Target, the core-binding (CB) domain of tyrosine recombinase XerC from Lactobacillus delbrueckii subsp. bulgaricus: MTLEEQFLSYLKNERSYSPKTVLAYQKDLAAAKKFWQENGGFPGWDQISRRDLEIYLLATGQKLASSTLSRKLSSLKSFYRFLT

Starting antibody Fv, numbered sequentially along each chain: VH: EVQLVESGGGLVQPGGSLRLSCAASGFTVKSSYMNWVRQAPGKGLEWVGEIYLFPLKPTTHYAESVKGRFTISRDDSKNSLYLQMNSLKTEDTAVYYCARSNESKVGDPAGGKLPDPWGQGTTVTVSS VL: DIVMTQTPLSLSVTPGQPASISCKSSQSLLNLLGDNDLNWVLQKPGQSPQRLIYEASNRVSGVPDRFSGSGSGTDFTLKISRVEAEDVGVYYCMQSLIYRTFGQGTKLEIK

The predicted pose of the binder on its target:
Amino acid sequence: MTLEEQFLSYLKNERSYSPKTVLAYQKDLAAAKKFWQENGGFPGWDQISRRDLEIYLLATGQKLASSTLSRKLSSLKSFYRFLT
Amino acid sequence: EVQLVESGGGLVQPGGSLRLSCAASGFTVKSSYMNWVRQAPGKGLEWVGEIYLFPLKPTTHYAESVKGRFTISRDDSKNSLYLQMNSLKTEDTAVYYCARSNESKVGDPAGGKLPDPWGQGTTVTVSS
Amino acid sequence: DIVMTQTPLSLSVTPGQPASISCKSSQSLLNLLGDNDLNWVLQKPGQSPQRLIYEASNRVSGVPDRFSGSGSGTDFTLKISRVEAEDVGVYYCMQSLIYRTFGQGTKLEIK
Repeated sequence: MTLEEQFLSYLKNERSYSPKTVLAYQKDLAAAKKFWQENGGFPGWDQISRRDLEIYLLATGQKLASSTLSRKLSSLKSFYRFLT
Repeated sequence: EVQLVESGGGLVQPGGSLRLSCAASGFTVKSSYMNWVRQAPGKGLEWVGEIYLFPLKPTTHYAESVKGRFTISRDDSKNSLYLQMNSLKTEDTAVYYCARSNESKVGDPAGGKLPDPWGQGTTVTVSS
Repeated sequence: DIVMTQTPLSLSVTPGQPASISCKSSQSLLNLLGDNDLNWVLQKPGQSPQRLIYEASNRVSGVPDRFSGSGSGTDFTLKISRVEAEDVGVYYCMQSLIYRTFGQGTKLEIK
């Protein structure tokens, strides 16, 4: 079971997030992973630091509407806290 | 045991060049957040620049005072960090330290609370 | 660049007495995850610098509990509850939010 699957299961089963919210978070994690894959590679979530997340969010924020960026911040912040 | 050892300091004339080395042992430089910090005689600490892997792409940043003149690099096969200093000025006279910034990672959440390793420093004197 | 301003720049303390050092940043040091990227660094005479406090208030492993950090956003304080002779040196605050910037340093002396 991947770290993403563990987190999404946690959100659904222990935090009772809606299926729509869980899906949005899943898509946000996939987008972050894709960004790193295209910008030097993805070393696995266990090697991602707080600074790596902040760099992604800042780079992505230059291209996105503020509401979309706010959701990405929420999902990635929640995932980082779950993992640490 | 984690160690950092700087070398390559010396006397150089204004406009000259010098390359500092920082040999690391006990950890891998490639996967670390590495910094150069300097201290002019009788003065405080001044950050010079950093190199880190984002996540697998080398990324560098520099203080404005050295941008365009200094270059940080690493040699992963030698587990070493370098500072190439060009167009040196008298204001660049300092003891130069290399240091690792400990960071919390998912796989090592306690890493951020360990002591940062610093080298002993190497002295650069820029004088005519 | 983020400017870090320390006060006082020099401090002379009787052994056993408390000491307090203030650090102000030109902008908030709260990161996207809600932590303050503020560090306290000590350089003892003739030694390389050593980090004492990270994230404004967390002691690095091995740092005595008489050292404590506090503050948030732009205003931070380092306190030493009872100064000892081994505490002499220069104390720097350092932001690590956008690259790194040191304050001017505060020299702590025993009188």

All structures and outcomes here were computed, not measured.

## Step 1: heavy-chain L56H

Computed against the starting template, heavy-chain L56H was flat for binding and was not kept. Leu56, in CDR-H2, had rested on target loop residues Gly41 and Pro43. The histidine variant could not be placed reliably, so contacts did not explain the tolerance.

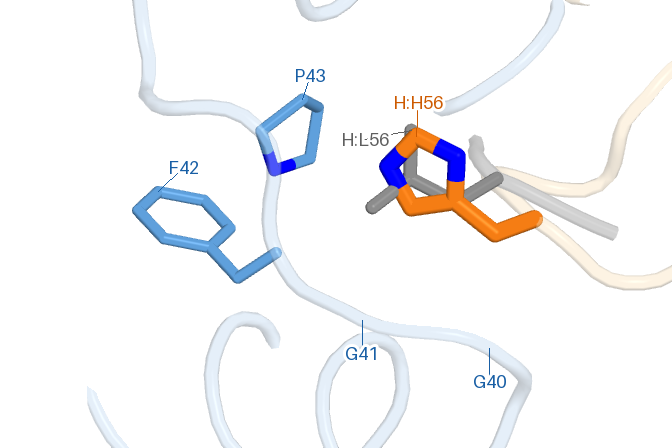
Heavy-chain L56H, with the old side chain gray, the new one orange, and target Gly40, Gly41, Phe42 and Pro43 blue. Here and below, any dashes link polar atoms that lie close in one sampled model; the discussion ignores those that don't recur across predictions.

## Step 2: heavy-chain F54Q

The heavy-chain F54Q variant, modelled in complex with the target, was seemingly a weaker binder and was discarded. Phe54, in CDR-H2, had lain against target Phe35, Trp36, Asp52 and Ile55. No dependable structure emerged for glutamine, but a flexible amide probably suited this largely hydrophobic patch less well than an aromatic ring.

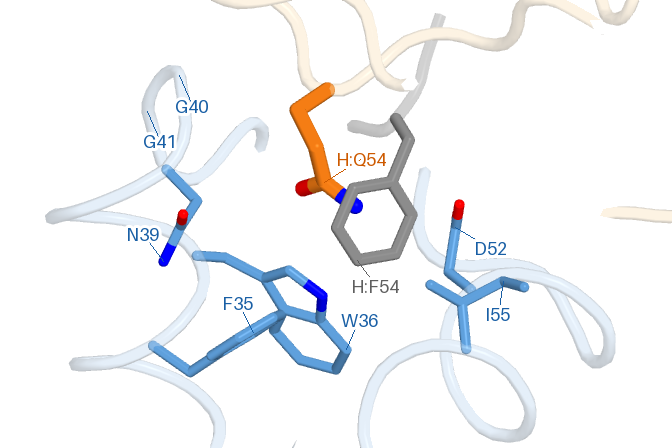
Heavy-chain F54Q with target Phe35, Trp36, Asp52 and Ile55.

## Step 3: heavy-chain V106L

With heavy-chain V106L, the predicted grip on the target tightened, and the variant became the template. Val106, in CDR-H3, had touched target Trp45, Asp46 and Leu83. Leucine kept Trp45 and Leu83, reached Ile48, Phe79 and Tyr80, and formed a backbone hydrogen bond with Ile48. Its extra length probably filled this hydrophobic site better.

Light-chain Asp35 and Glu55 also gained salt bridges to target Arg50, although light-chain Leu32 and Leu33 lost some contacts.

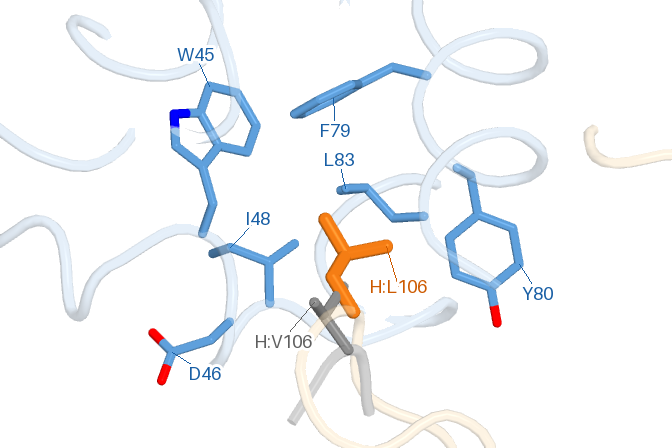
Heavy-chain V106L with target Trp45, Asp46, Ile48, Phe79, Tyr80 and Leu83.

## Step 4: heavy-chain P55Y

Heavy-chain P55Y was computed to be negative for binding, and the template stood. Pro55, in CDR-H2, had sat against target Trp36, whereas tyrosine met Phe35, Asn39 and Ala59. Neighbouring heavy-chain Phe54 lost target Phe35 and Trp36, suggesting that the bulky new ring displaced it from its aromatic partners.

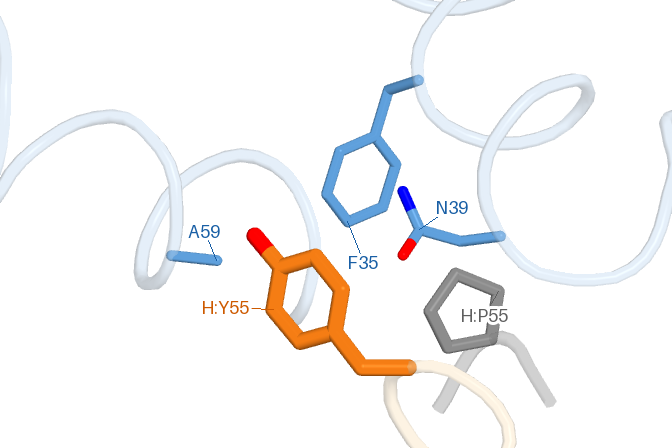
Heavy-chain P55Y with target Phe35, Asn39 and Ala59, the old binder overlaid on the new pose.

## Step 5: heavy-chain K30S

In the modelled complex, the heavy-chain K30S variant appeared to be a stronger binder, and the change was carried forward. Neither lysine nor serine made lasting contact with the target from this CDR-H1 position. Heavy-chain Tyr33 lost its hydrogen bond to target Ser49, and heavy-chain Glu50 its salt bridge to target Arg51. The contacts did not explain the gain.

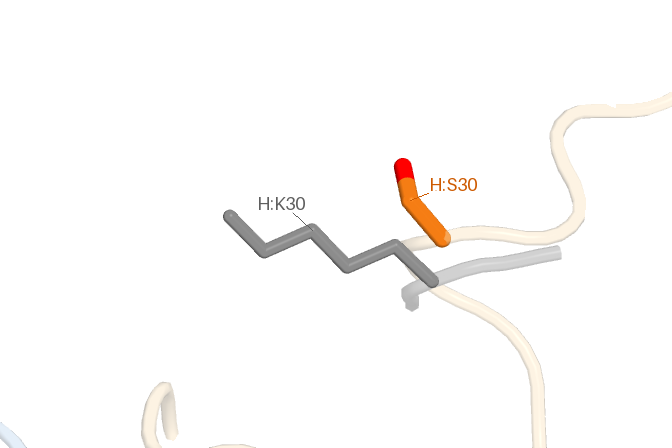
Heavy-chain K30S, with no target residue near enough to draw.

## Step 6: heavy-chain L106V

The reversion heavy-chain L106V loosened the predicted grip greatly, so leucine stayed. In the template it had contacted target Trp45, Ile48, Tyr80 and Leu83 and paired with the Ile48 backbone. The valine variant yielded no trustworthy pose. As in step 3, the shorter, beta-branched side chain seemed to fill the site less well.

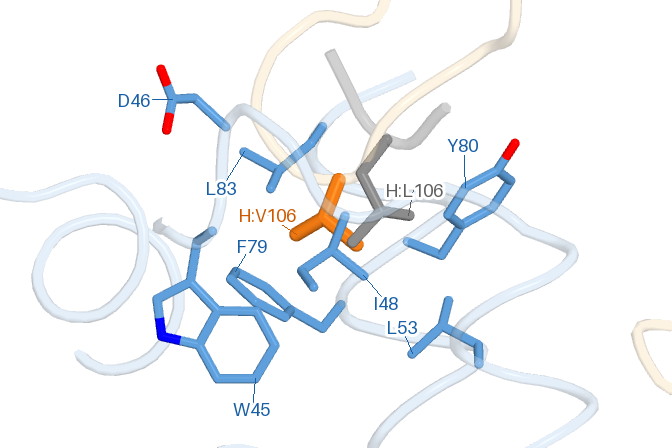
Heavy-chain L106V with target Trp45, Ile48, Tyr80 and Leu83.

## Step 7: light-chain N31H

Relative to the template, light-chain N31H was computed to be neutral for binding and was not adopted. Asn31, in CDR-L1, had hydrogen-bonded to target Glu54. Histidine bonded instead to the target Arg50 backbone and lay against Arg50, Leu53 and Glu54. Meanwhile, target Arg51 switched its salt bridge from heavy-chain Glu103 to heavy-chain Glu50. These exchanges apparently cancelled out.

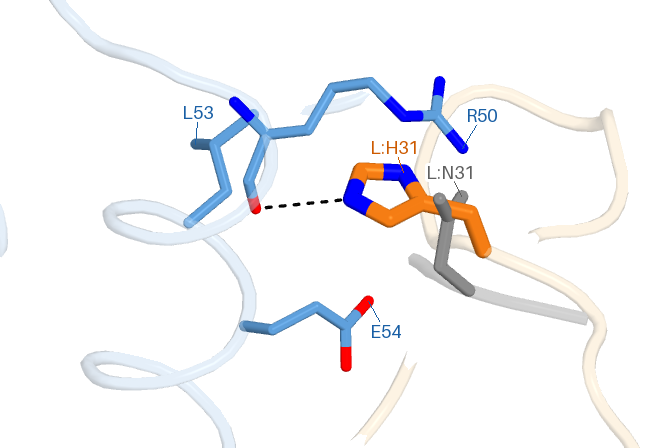
Light-chain N31H with target Arg50, Leu53 and Glu54, the old binder overlaid on the new pose.

## Step 8: heavy-chain S104A

The heavy-chain S104A variant was, as modelled, seemingly no different as a binder, and serine was retained. Alanine gave up serine's packing against target Arg50 but preserved the backbone hydrogen bond to it. The main chain therefore probably mattered more than the hydroxyl at this CDR-H3 position.

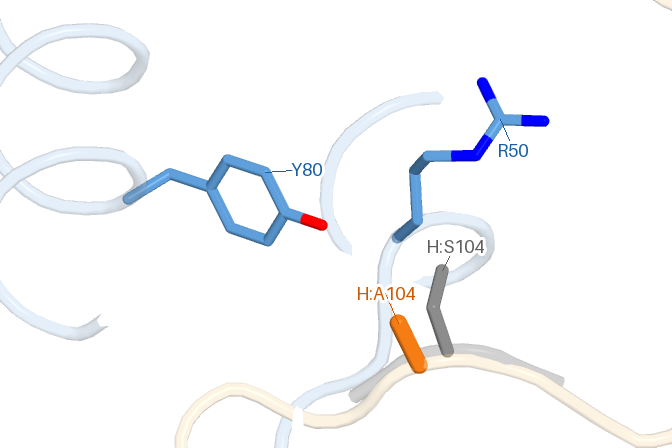
Heavy-chain S104A with target Arg50 and Tyr80.

## Step 9: light-chain L33Q

Light-chain L33Q tightened the predicted grip and entered the template. Leu33, in CDR-L1, had leaned on target Arg50, Leu53, Glu54 and Leu57. Glutamine still touched Leu53 and added hydrogen bonds to Glu54 and the Arg50 backbone, while its own backbone bonded to target Lys77. An amide plausibly suited this partly charged helix face better than a hydrocarbon.

Elsewhere, light-chain Asp37 no longer lay near the like charge of target Glu54, and heavy-chain Lys57 gained a backbone hydrogen bond with target Gly40.

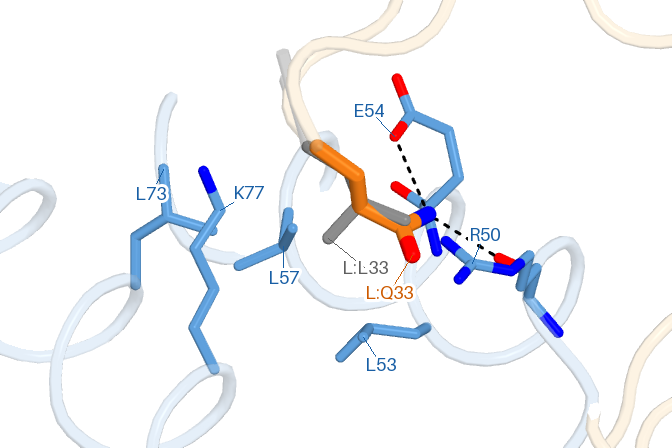
Light-chain L33Q with target Arg50, Leu53, Glu54, Leu57 and Lys77.

## Step 10: heavy-chain Y52R

Computed against the template, heavy-chain Y52R was strongly negative for binding and was dropped. Tyr52, in CDR-H2, had rested against target Arg51. The new complex could not be modelled with confidence, but losing the ring and placing a positive charge beside another were both plausible causes.

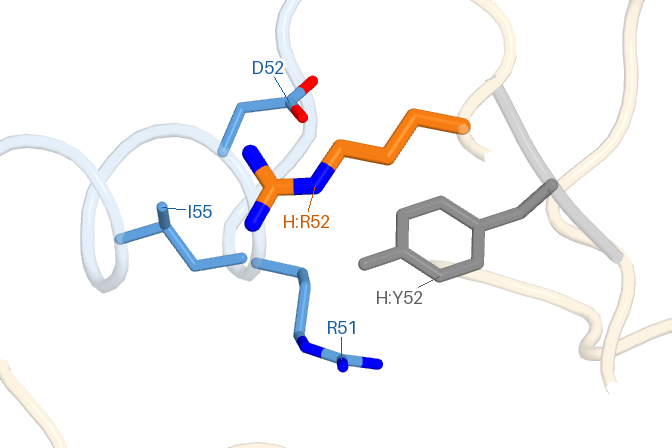
Heavy-chain Y52R with target Arg51, Asp52 and Ile55.

## Step 11: heavy-chain P55L

Modelled with the target, the heavy-chain P55L variant seemed a much weaker binder, and proline remained. Pro55 had nestled among target Trp36, Gly40, Pro43, Ile48 and Asp52, while the position of leucine was uncertain. Together with the tyrosine result, this suggested little room for a larger side chain.

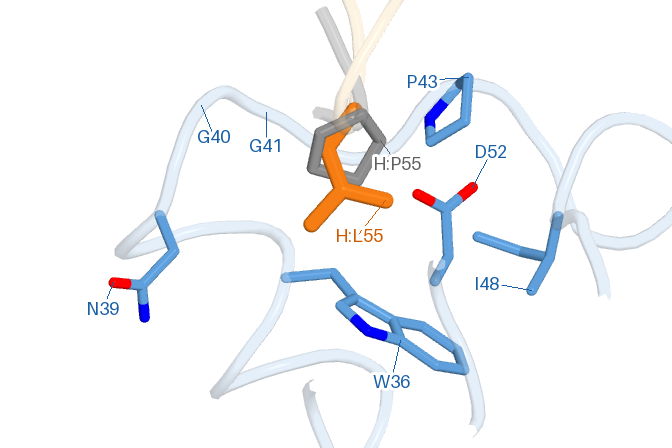
Heavy-chain P55L with target Trp36, Gly40, Pro43, Ile48 and Asp52.

## Step 12: heavy-chain L56G

The predicted grip of the heavy-chain L56G variant loosened sharply, leaving the template unchanged. Glycine kept the backbone hydrogen bond with target Gly40 but lost leucine's contacts with Gly41 and Pro43. Heavy-chain Phe54 also left target Phe35 and Asp52, and heavy-chain Tyr52 shifted from target Arg51 to Ile55. Since histidine had been tolerated in an earlier template, the position probably needed a side chain to cover the target loop or steady CDR-H2, though not necessarily leucine.

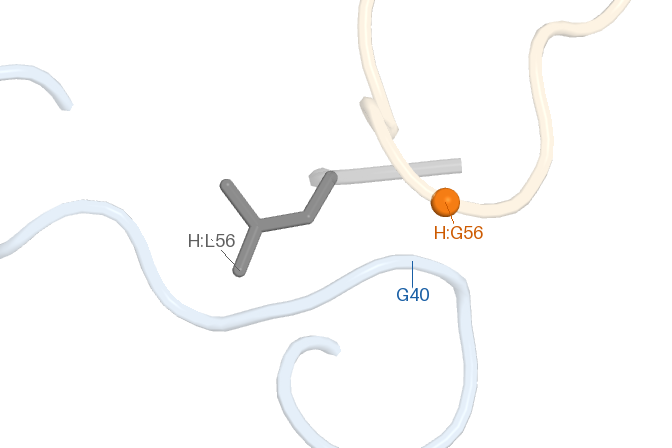
Heavy-chain L56G with target Gly40, the old binder overlaid on the new pose.

## Step 13: heavy-chain P55G

The computed effect of heavy-chain P55G on binding was flat, and the template kept proline. Glycine lost the ring's packing, but its backbone hydrogen-bonded to target Asp52, and the backbone of heavy-chain Leu53 bonded to target Arg51. These bonds may have compensated. Across the changes at position 55, small size seemed more important than rigidity.

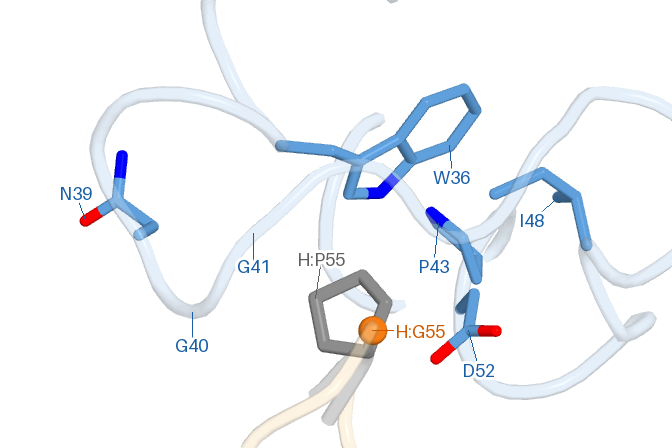
Heavy-chain P55G with target Trp36, Gly40, Pro43, Ile48 and Asp52.

## Step 14: heavy-chain G107A

The heavy-chain G107A variant was seemingly a stronger binder in the model and became the template. Gly107, in CDR-H3, had formed a backbone hydrogen bond with target Asp46; alanine instead sat against Asp46 and Tyr80. Its methyl group may have extended the hydrophobic contact of heavy-chain Leu106 or stiffened the loop, outweighing some lost packing elsewhere.

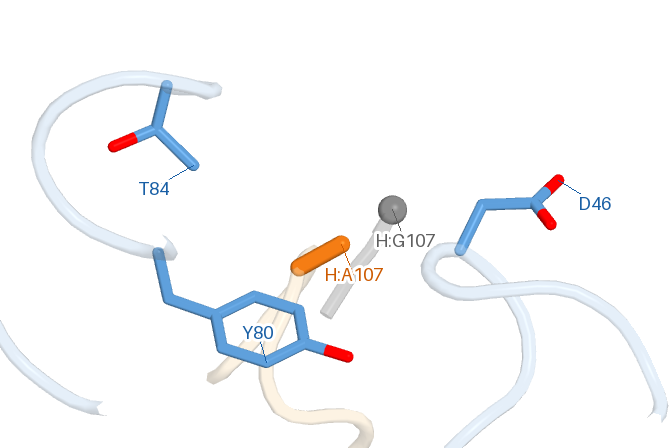
Heavy-chain G107A with target Asp46, Tyr80 and Thr84.

## Step 15: heavy-chain L53Y

Heavy-chain L53Y, computed against the template, was negative for binding and was not kept. The backbone of Leu53, in CDR-H2, had hydrogen-bonded to target Arg51, whereas tyrosine found no stable partner. Heavy-chain Tyr52 lost target Arg51, and heavy-chain Phe54 lost target Phe35 and Trp36. The larger residue probably rearranged the loop, at a cost that new contacts from heavy-chain Tyr33 and Glu50 did not offset.

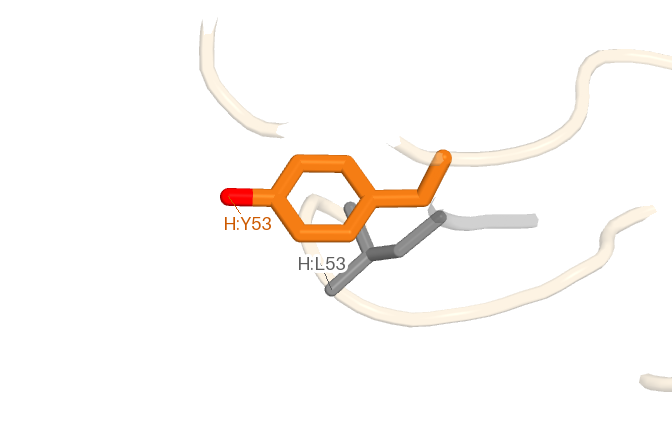
Heavy-chain L53Y, with no target residue near enough to draw.

## Final design and target preferences

The best design combined heavy-chain K30S/V106L/G107A with light-chain L33Q. It was predicted to bind far better than the start, with a confidently modelled interface.

Final sequence: VH: EVQLVESGGGLVQPGGSLRLSCAASGFTVSSSYMNWVRQAPGKGLEWVGEIYLFPLKPTTHYAESVKGRFTISRDDSKNSLYLQMNSLKTEDTAVYYCARSNESKLADPAGGKLPDPWGQGTTVTVSS VL: DIVMTQTPLSLSVTPGQPASISCKSSQSLLNLQGDNDLNWVLQKPGQSPQRLIYEASNRVSGVPDRFSGSGSGTDFTLKISRVEAEDVGVYYCMQSLIYRTFGQGTKLEIK

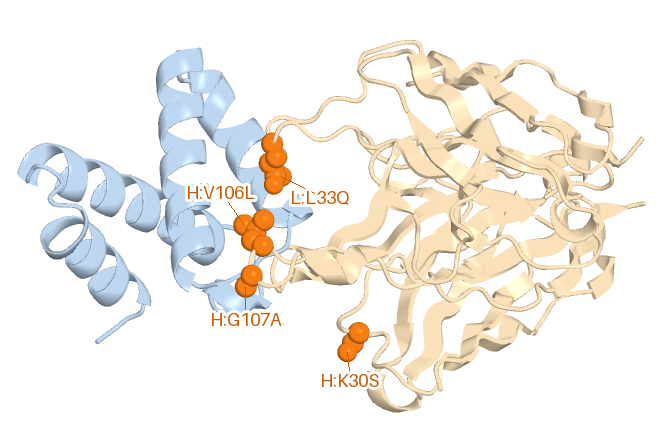
The final complex, with the target pale blue, the binder pale orange and the side chains that differ from the start as orange spheres.

In heavy-chain CDR-H2, the predictions favored aromatic residues at 52, against target Arg51, and at 54, against target Phe35, Trp36 and Ile55. They also favored a compact residue at 55 and a substantial side chain at 56, over target Gly41 and Pro43. In CDR-H3, they preferred leucine at 106, reaching target Ile48 and Tyr80, with alanine at 107. At light-chain 33 they preferred a hydrogen-bonding amide facing target Glu54. The acidic light-chain Asp35 and Glu55 paired with target Arg50, and heavy-chain Glu103 with target Arg51, although these were never varied. Serine was preferred to lysine at heavy-chain 30 for reasons that remained unclear.

The heavy-chain changes that the predictions disfavored were arginine at 52, tyrosine at 53, glutamine at 54, bulky residues at 55, glycine at 56 and the shorter valine at 106. Several of these pulled heavy-chain Phe54 away from target Phe35, which suggested that this aromatic contact was worth preserving.